User: The target is a TlpA family protein disulfide reductase from Burkholderiales.

Target sequence: MGAAWAWWRLQPHAAEAAHQGGGVFFDLAFETPAGEVLAAADFRGQPLLLNFWATWCPPCIAELPLLNAFFAEQRARGWQVLGLAVDQTPAVRRFLERSPVDFPIGMAGLKGTDLSRSLGNLAGGLPFTVVFSADGRVVHRKMGQIKPEDLRDWVAKPG

Starting binder: DDDDDVLYRIDVKKKNGDTLEVIVRRKPPLVEILRNGRVATFAKNREEAIRDAKYIAYHFAGEDEDDDDDKITIKRENDHLIIIVQ

The predicted pose of the binder on its target:
Amino acid sequence: MGAAWAWWRLQPHAAEAAHQGGGVFFDLAFETPAGEVLAAADFRGQPLLLNFWATWCPPCIAELPLLNAFFAEQRARGWQVLGLAVDQTPAVRRFLERSPVDFPIGMAGLKGTDLSRSLGNLAGGLPFTVVFSADGRVVHRKMGQIKPEDLRDWVAKPG
Amino acid sequence: DDDDDVLYRIDVKKKNGDTLEVIVRRKPPLVEILRNGRVATFAKNREEAIRDAKYIAYHFAGEDEDDDDDKITIKRENDHLIIIVQ
């Protein structure tokens, strides 16, 4: 009852609260792969790169080093990165043991596709990236694998 | 009516009844996965899409292989791969 109820309470709010404008995304909460609470509100006030991914998704995996380098290079300028895994927790834990990243990971679960669609992922595919401005507006979206030029463009135009 | 759009298909069947269908399409997003709803991945081209589709299928086939008895049977046709986990 307890663990299953906590997981259930976190998942449904993600789908229903998110809108194209991005404001309600910051009212959501996720669990980390370790089971800790990860509140989206903690990312308010700074630019945020939100990346939807999965361990079974080859282009998602291929871009993680690029995102990790971006986080390392831009965090001093206030940029944040959050990975939301559309996957099961044991798989994500095993993957991250072998291939760690320095930015936070939250579990969006199997309903994470619905959350991504509410943020403008019209094709419903992975990877999907959303950039929020410091004031919480969605300012960029990318369907598919990120390229270095995308990141350069986004840093240049943070909204 | 969209059969002309399908380039390659992979079916995975596990002994517990779980299944996965991965479809590679000629038009973006290129790779569709039918498991707990429809989800897709994006590939740069058709060759990479087939490679990605196979990776996804084998990943699914091995997801819960903590059983020392599991055997994998692979049947190949031109545009169709069938993976049976027993």
């Amino acid at each position: 009852m307890g663990a299953a109820w906590a997981w259930w309470r976190l998942q449904p709010h993600a789908a229903e609260a998110a809108h194209q404008g991005g404001g309600v995304f910051f009212d959501l909460a996720f669990e980390t792969p370790a089971g800790e609470v990860l509140a989206a509100a903690d990312f308010r006030g700074q630019p945020l790169l939100l990346n939807f991914w999965a361990t079974w998704c080859p282009p998602c995996i291929a871009e993680l080093p690029l995102l990790n380098a971006f986080f390392a290079e831009q965090r001093a300028r206030g940029w944040q990165v959050l990975g939301l895994a559309v996957d099961q927790t044991p798989a994500v834990r095993r993957f991250l043991e072998r291939s760690p990243v320095d930015f936070p990971i939250g579990m969006a679960g199997l309903k994470g596709t619905d959350l991504s669609r509410s943020l403008g992922n019209l094709a419903g595919g992975l990877p999907f990236t959303v950039v929020f401005s410091a004031d919480g507006r969605v300012v960029h979206r990318k369907m598919g694998q990120i390229k270095p030029e995308d990141l350069r463009d986004w840093v240049a135009k943070p909204g | 009516d969209d059969d002309d759009d399908v380039l390659y298909r992979i079916d995975v069947k596990k002994k517990n009844g779980d299944t996965l269908e991965v479809i590679v399409r000629r038009k973006p997003p290129l790779v569709e996965i039918l498991r707990n709803g429809r989800v897709a991945t994006f590939a740069k081209n058709r060759e990479e899409a087939i490679r990605d589709a196979k990776y996804i299928a084998y990943h699914f086939a091995g997801e819960d292989e903590d059983d020392d008895d599991d055997k994998i049977t692979i049947k190949r046709e031109n545009d169709h791969l069938i993976i049976i986990v027993q």

All structures and binding outcomes here are computed, not measured.

What does Phe42Ile do to the binder?

Expert: This mutant ranks lower than the starting design. Phe42, on the binder's fourth strand, lies against the target's Ala123, Gly125, Leu126, Met143 and Gly144, and its backbone hydrogen-bonds to that of Leu126. With isoleucine, the binder has no reliably predicted position. The broad ring may help anchor this version of the design.

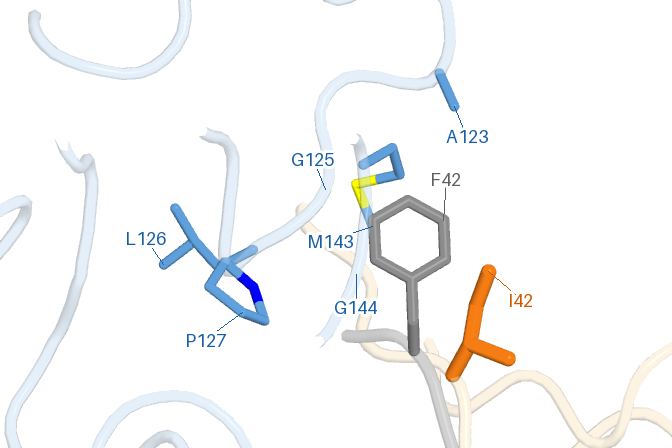
Phe42Ile near target Ala123, Leu126 and Met143, with the old side chain gray, the new one orange and target residues blue. Dashes in these pictures mark polar contacts in a single prediction; only those that persist from model to model count as bonds in the text.

User: And its neighbor, with Thr41Ile?

Expert: It comes out behind in the prediction. Thr41 rests against the target's Trp56 and Cys57, while the mutant's placement is uncertain. Isoleucine keeps threonine's branching but replaces the hydroxyl with a larger nonpolar group, so either bulk or lost polarity could be responsible.

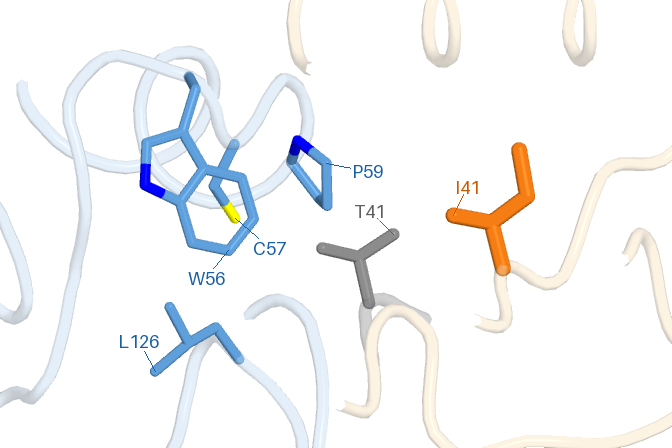
Thr41Ile laid onto the earlier pose, near target Trp56, Cys57 and Leu126.

User: What about His59Phe, in the binder's first helix?

Expert: The change is computed to be unfavorable. His59 touches the target's Trp56, and no dependable arrangement emerges with phenylalanine. Both are aromatic, so histidine's smaller size or hydrogen-bonding nitrogens may matter here.

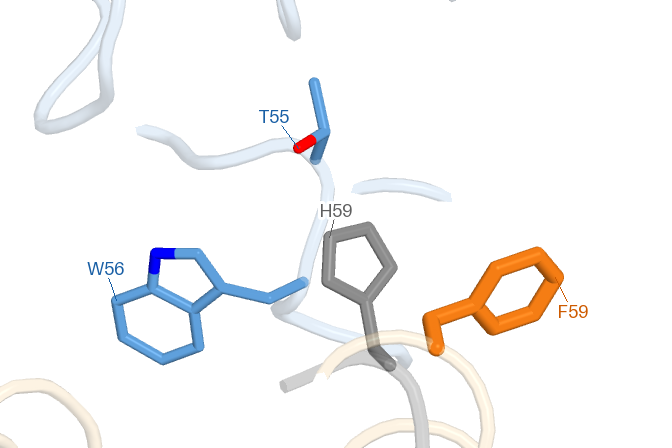
His59Phe laid onto the earlier pose, beside target Thr55 and Trp56.

User: How does Lys44Glu fare?

Expert: It ranks higher and becomes the running best. Lys44, in a binder loop, has no lasting contact with the target, whereas glutamate just grazes the target's Lys147. Opposite charges could help, but so faint a contact is weak evidence for the cause.

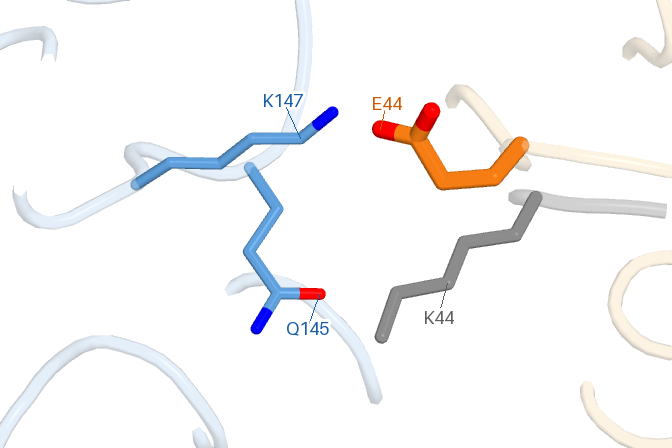
Lys44Glu near target Gln145 and Lys147.

User: Suppose that position then changes again, to Glu44Tyr?

Expert: That is expected to reduce affinity greatly. Glutamate's light touch on the target's Lys147 gives way to a complex that cannot be modelled with confidence. A bulky ring may fit this loop poorly, though the contacts do not explain so large a drop.

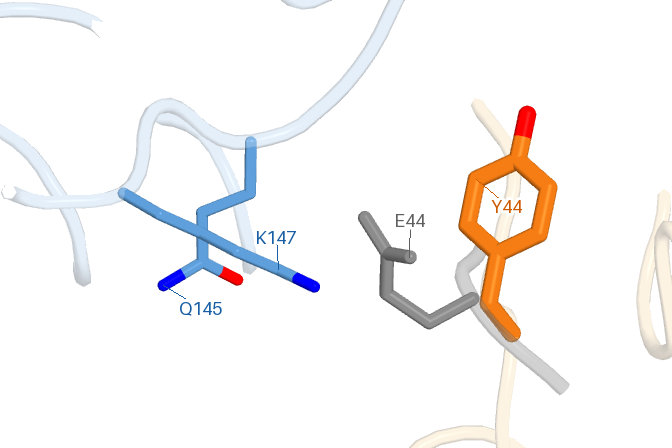
Glu44Tyr near target Gln145 and Lys147.

User: What happens with Asp52Tyr on the running best?

Expert: This mutant comes out ahead in the prediction and is carried forward. Asp52, in the first helix, meets the target's Pro58, while tyrosine covers Pro59 as well. Aromatic rings stack well on prolines, which plausibly explains the gain. The binder also shifts, so its Thr41 leaves the target's Cys57 and hydrogen-bonds to the backbone of target Leu126.

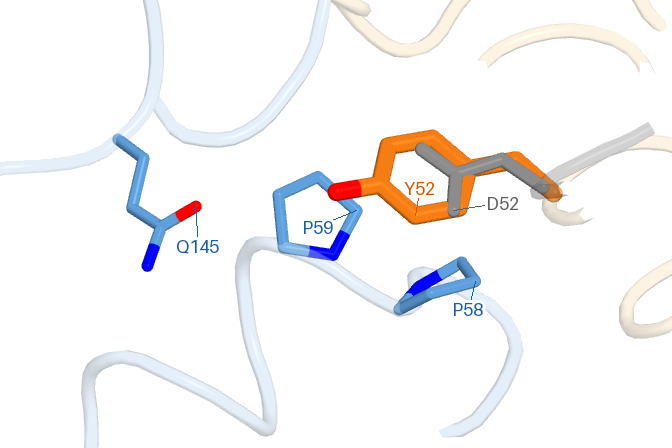
Asp52Tyr beside target Pro58, Pro59 and Gln145.

User: Back on the fourth strand, what does Ala40Val do?

Expert: It ranks far lower. Valine keeps alanine's backbone hydrogen bond with the target's Leu126 and adds contact with the target's Trp56. However, the binder moves, and its Phe42 loses both its backbone bond to Leu126 and its contact with target Leu126 and Met143. The larger side chain probably pushes the strand out of place.

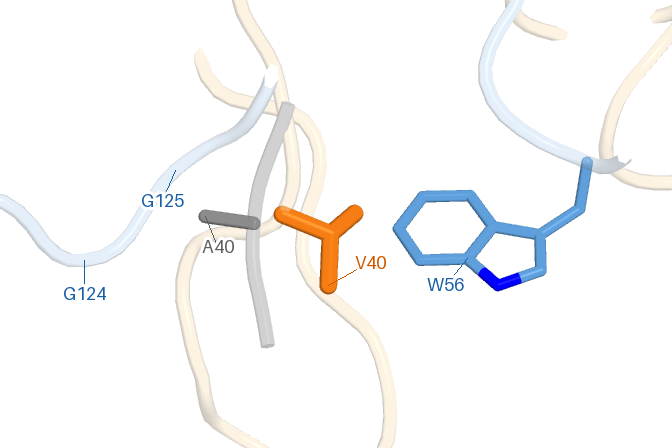
Ala40Val near target Trp56, Gly124 and Gly125.

User: And Ala40Asp?

Expert: It is computed to be strongly unfavorable. Where Ala40 pairs with the backbone of the target's Leu126, aspartate leaves the binder without a convincing placement. As with valine, room may be short, and partly burying a charge could add to the cost.

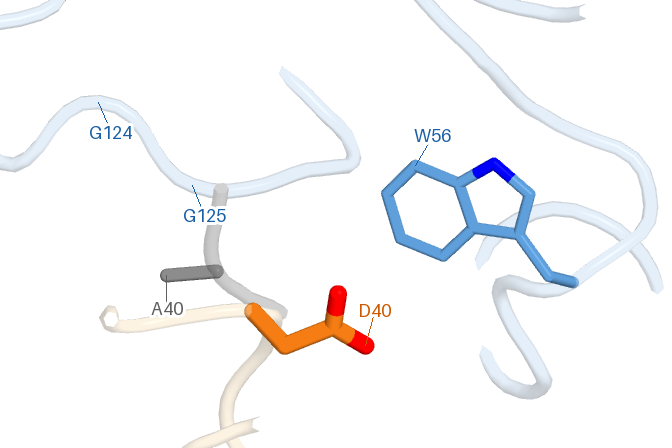
Ala40Asp near target Trp56, Gly124 and Gly125.

User: What about Asn36Asp, in the loop before that strand?

Expert: This change is expected to enhance affinity greatly, and the mutant becomes the running best. Neither residue holds a contact with the target, yet the binder settles differently. Its Arg35 and Ala40 now meet the target's Trp56 in place of Ile33 and Val39. Binder Val39 moves to target Gly124, and binder Phe42 leaves target Gly125. The effect seems indirect, perhaps through loop shape or charge, and the contacts do not establish why.

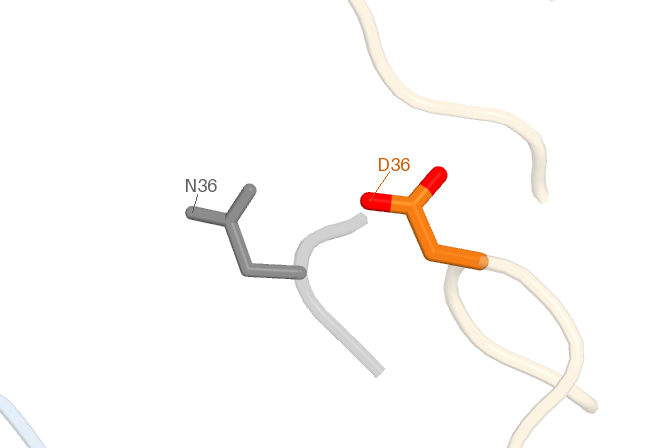
Asn36Asp with the old binder laid onto the new pose and no target residue close enough to draw.

User: How does Tyr52Asn compare with that design?

Expert: It comes out far behind in the prediction. Asparagine retains the target's Pro58 but loses Pro59. The binder shifts too: its Val39 and Thr41 return to the target's Trp56, while its Arg35 and Ala40 lose that contact. Tyrosine outranks both aspartate and asparagine here, which suggests that spanning the prolines matters more than merely removing a charge.

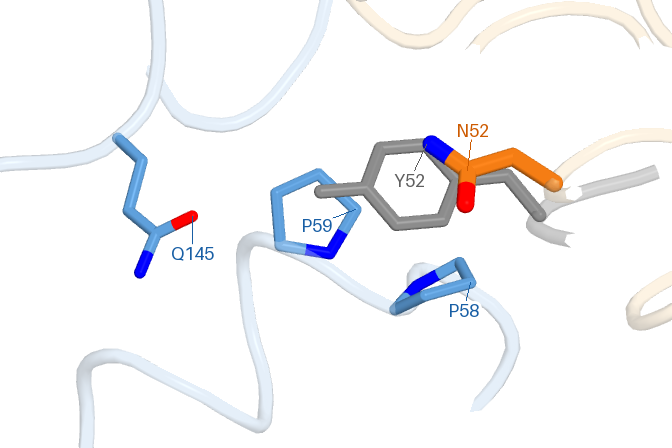
Tyr52Asn beside target Pro58, Pro59 and Gln145.

User: What does Thr41Ile do in the current running best?

Expert: The mutant ranks much lower. Thr41 now hydrogen-bonds to the backbone of the target's Leu126, and with isoleucine the predicted docking becomes unreliable. Isoleucine has no hydroxyl to offer, but it also fared badly before that bond appeared, so size may contribute too.

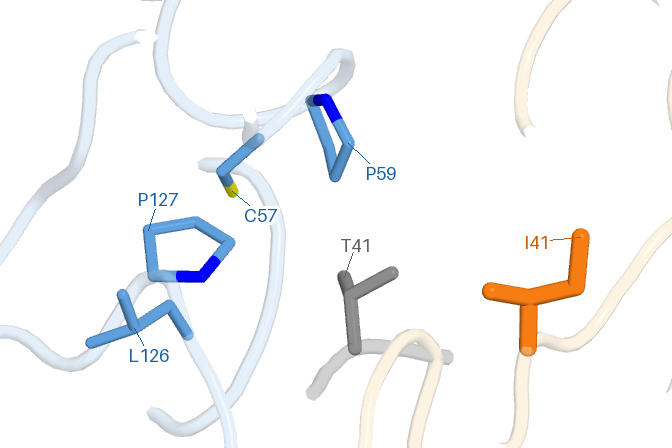
Thr41Ile laid onto the earlier pose, near target Cys57, Leu126 and Pro127.

User: And restoring the original residue with Glu44Lys?

Expert: It ranks about level, so Glu44 stays. The slight contact with the target's Lys147 disappears, and lysine finds no other partner. Glutamate's earlier advantage evidently depends on the rest of the design.

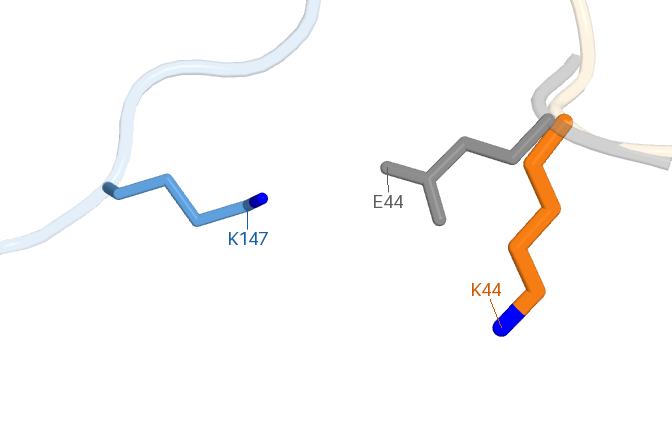
Glu44Lys near target Lys147.

User: What about Phe42Ile in this setting?

Expert: The prediction is essentially unchanged, and Phe42 is kept. Phenylalanine here touches the target's Ala123 and Met143, while isoleucine touches Met143 and Gly144. Binder Glu44 gains a salt bridge to target Lys147, and binder Val39 leaves target Gly124. This change hurt the starting design, so the interface may now lean less on the ring.

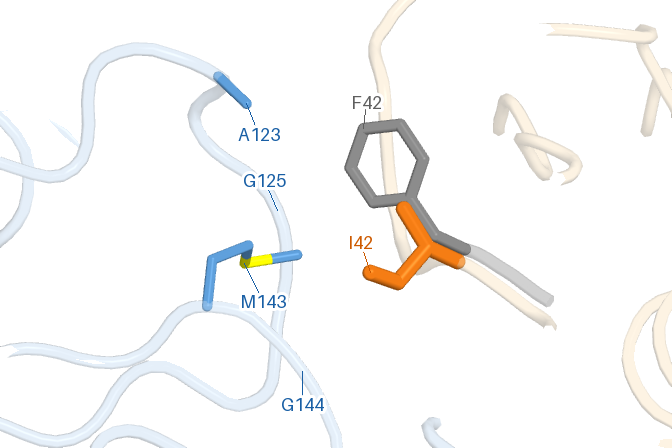
Phe42Ile near target Ala123, Met143 and Gly144.

User: How does Glu65Lys turn out?

Expert: It is computed to be neutral, leaving the running best as it is. Glu65, in a binder loop, lies against the target's Arg94 and forms a salt bridge, whereas lysine makes no persistent contact. The pair seems to add little, perhaps because water competes well for such charges.

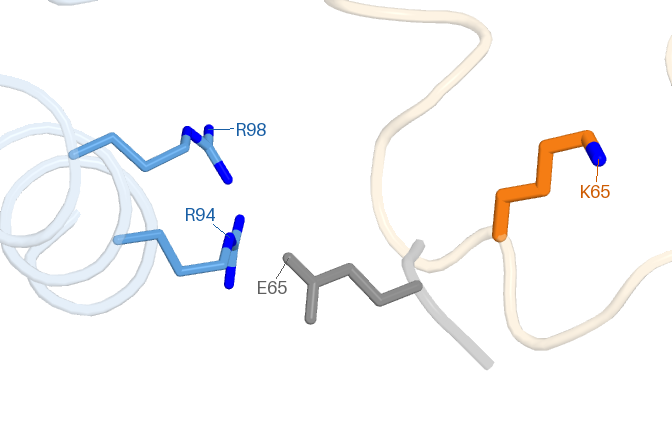
Glu65Lys near target Arg94 and Arg98.

User: What does Ala40Gly do?

Expert: Expected affinity stays about the same, and Ala40 remains. Glycine gives up contact with the target's Trp56 but keeps the backbone hydrogen bond to target Leu126, while binder Glu44 gains a salt bridge to target Lys147. Set beside valine and aspartate, this suggests that the position mainly needs to stay small.

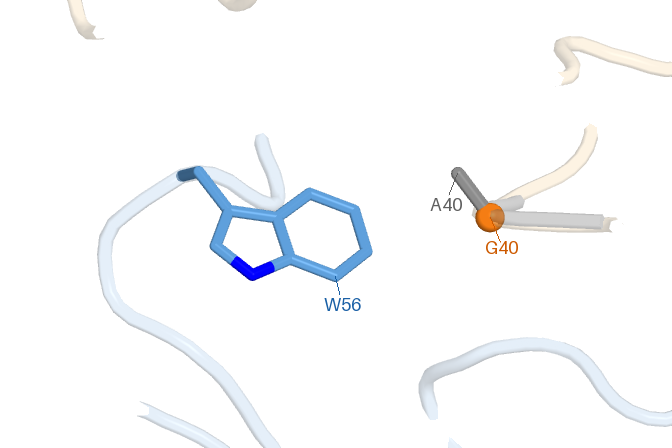
Ala40Gly beside target Trp56.

User: And Arg35Leu, on the binder's third strand?

Expert: It comes out roughly even in the prediction and is not adopted. Arginine rests on the target's Trp56, whereas leucine meets the target's Trp8 in a shifted pose. Binder Phe60 takes up contact with Trp56, binder Phe42 reaches target Gly125, and binder Glu44 pairs with target Lys147. Meanwhile, binder Val39 loses target Gly124, and binder His59 loses a hydrogen bond to target Thr55. These gains and losses may cancel.

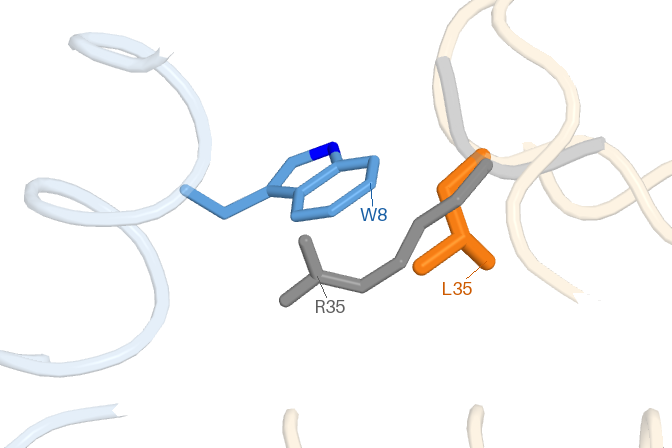
Arg35Leu beside target Trp8, with the old binder laid onto the new pose.

User: What about Glu44Arg?

Expert: It ranks neither higher nor lower, so glutamate is retained. Arginine loses the faint contact with the target's Lys147 and settles on nothing else. Like lysine, it suggests that a long, flexible side chain of either charge is acceptable here in this design.

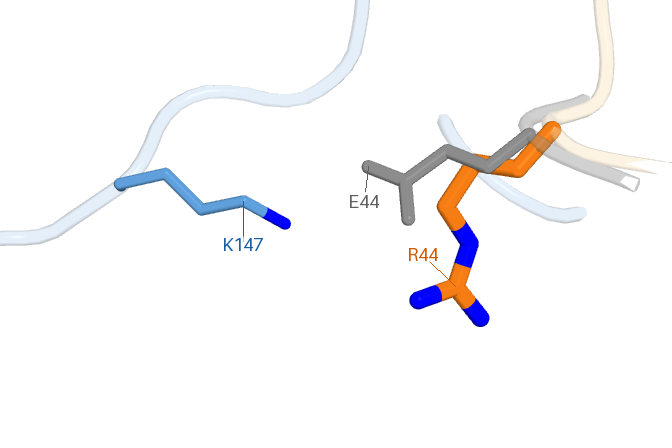
Glu44Arg near target Lys147.

User: Which design is best overall?

Expert: The one carrying Asn36Asp/Lys44Glu/Asp52Tyr. It ranks far higher than the starting design, and its interface is predicted with confidence.

Final binder: DDDDDVLYRIDVKKKNGDTLEVIVRRKPPLVEILRDGRVATFAENREEAIRYAKYIAYHFAGEDEDDDDDKITIKRENDHLIIIVQ

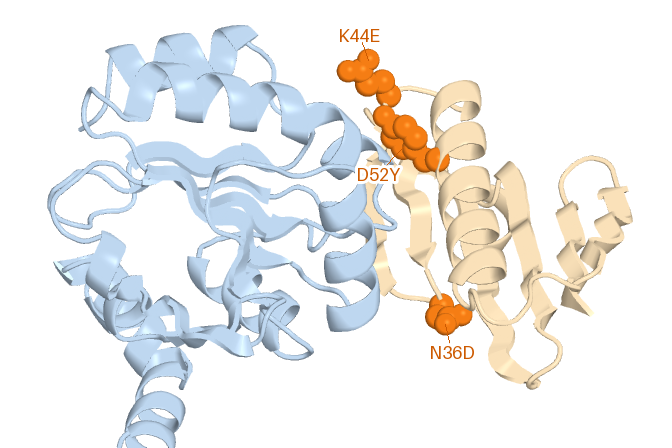
The whole final complex, with the target pale blue, the binder pale orange and the side chains that differ from the start as orange spheres.

User: What does this target want from a binder?

Expert: The predictions favor a strand running along the target's loop from Ala123 to Leu126, with a helix covering the target's Trp56, Pro58 and Pro59.

On the binder's strand, position 40 does best as alanine or glycine, with its backbone bonded to target Leu126. Position 41 favors threonine, whose hydroxyl can reach that same backbone. Position 42 supplies a nonpolar side chain against target Met143, and phenylalanine is the safer choice because isoleucine matches it only in the improved design.

On the binder's helix, the predictions favor tyrosine at 52 across the target's prolines, and histidine at 59 beside target Thr55 and Trp56. Binder Tyr55 and Ile56 also cover Trp56, though neither was varied. Away from direct contact, aspartate at binder position 36 is strongly favored for reasons that remain unclear, while the final design tolerates charge reversal at 44 or 65 and leucine at 35.

The binder choices the predictions disfavor are valine or aspartate at 40, isoleucine at 41, tyrosine at 44, a short polar side chain at 52 and phenylalanine at 59.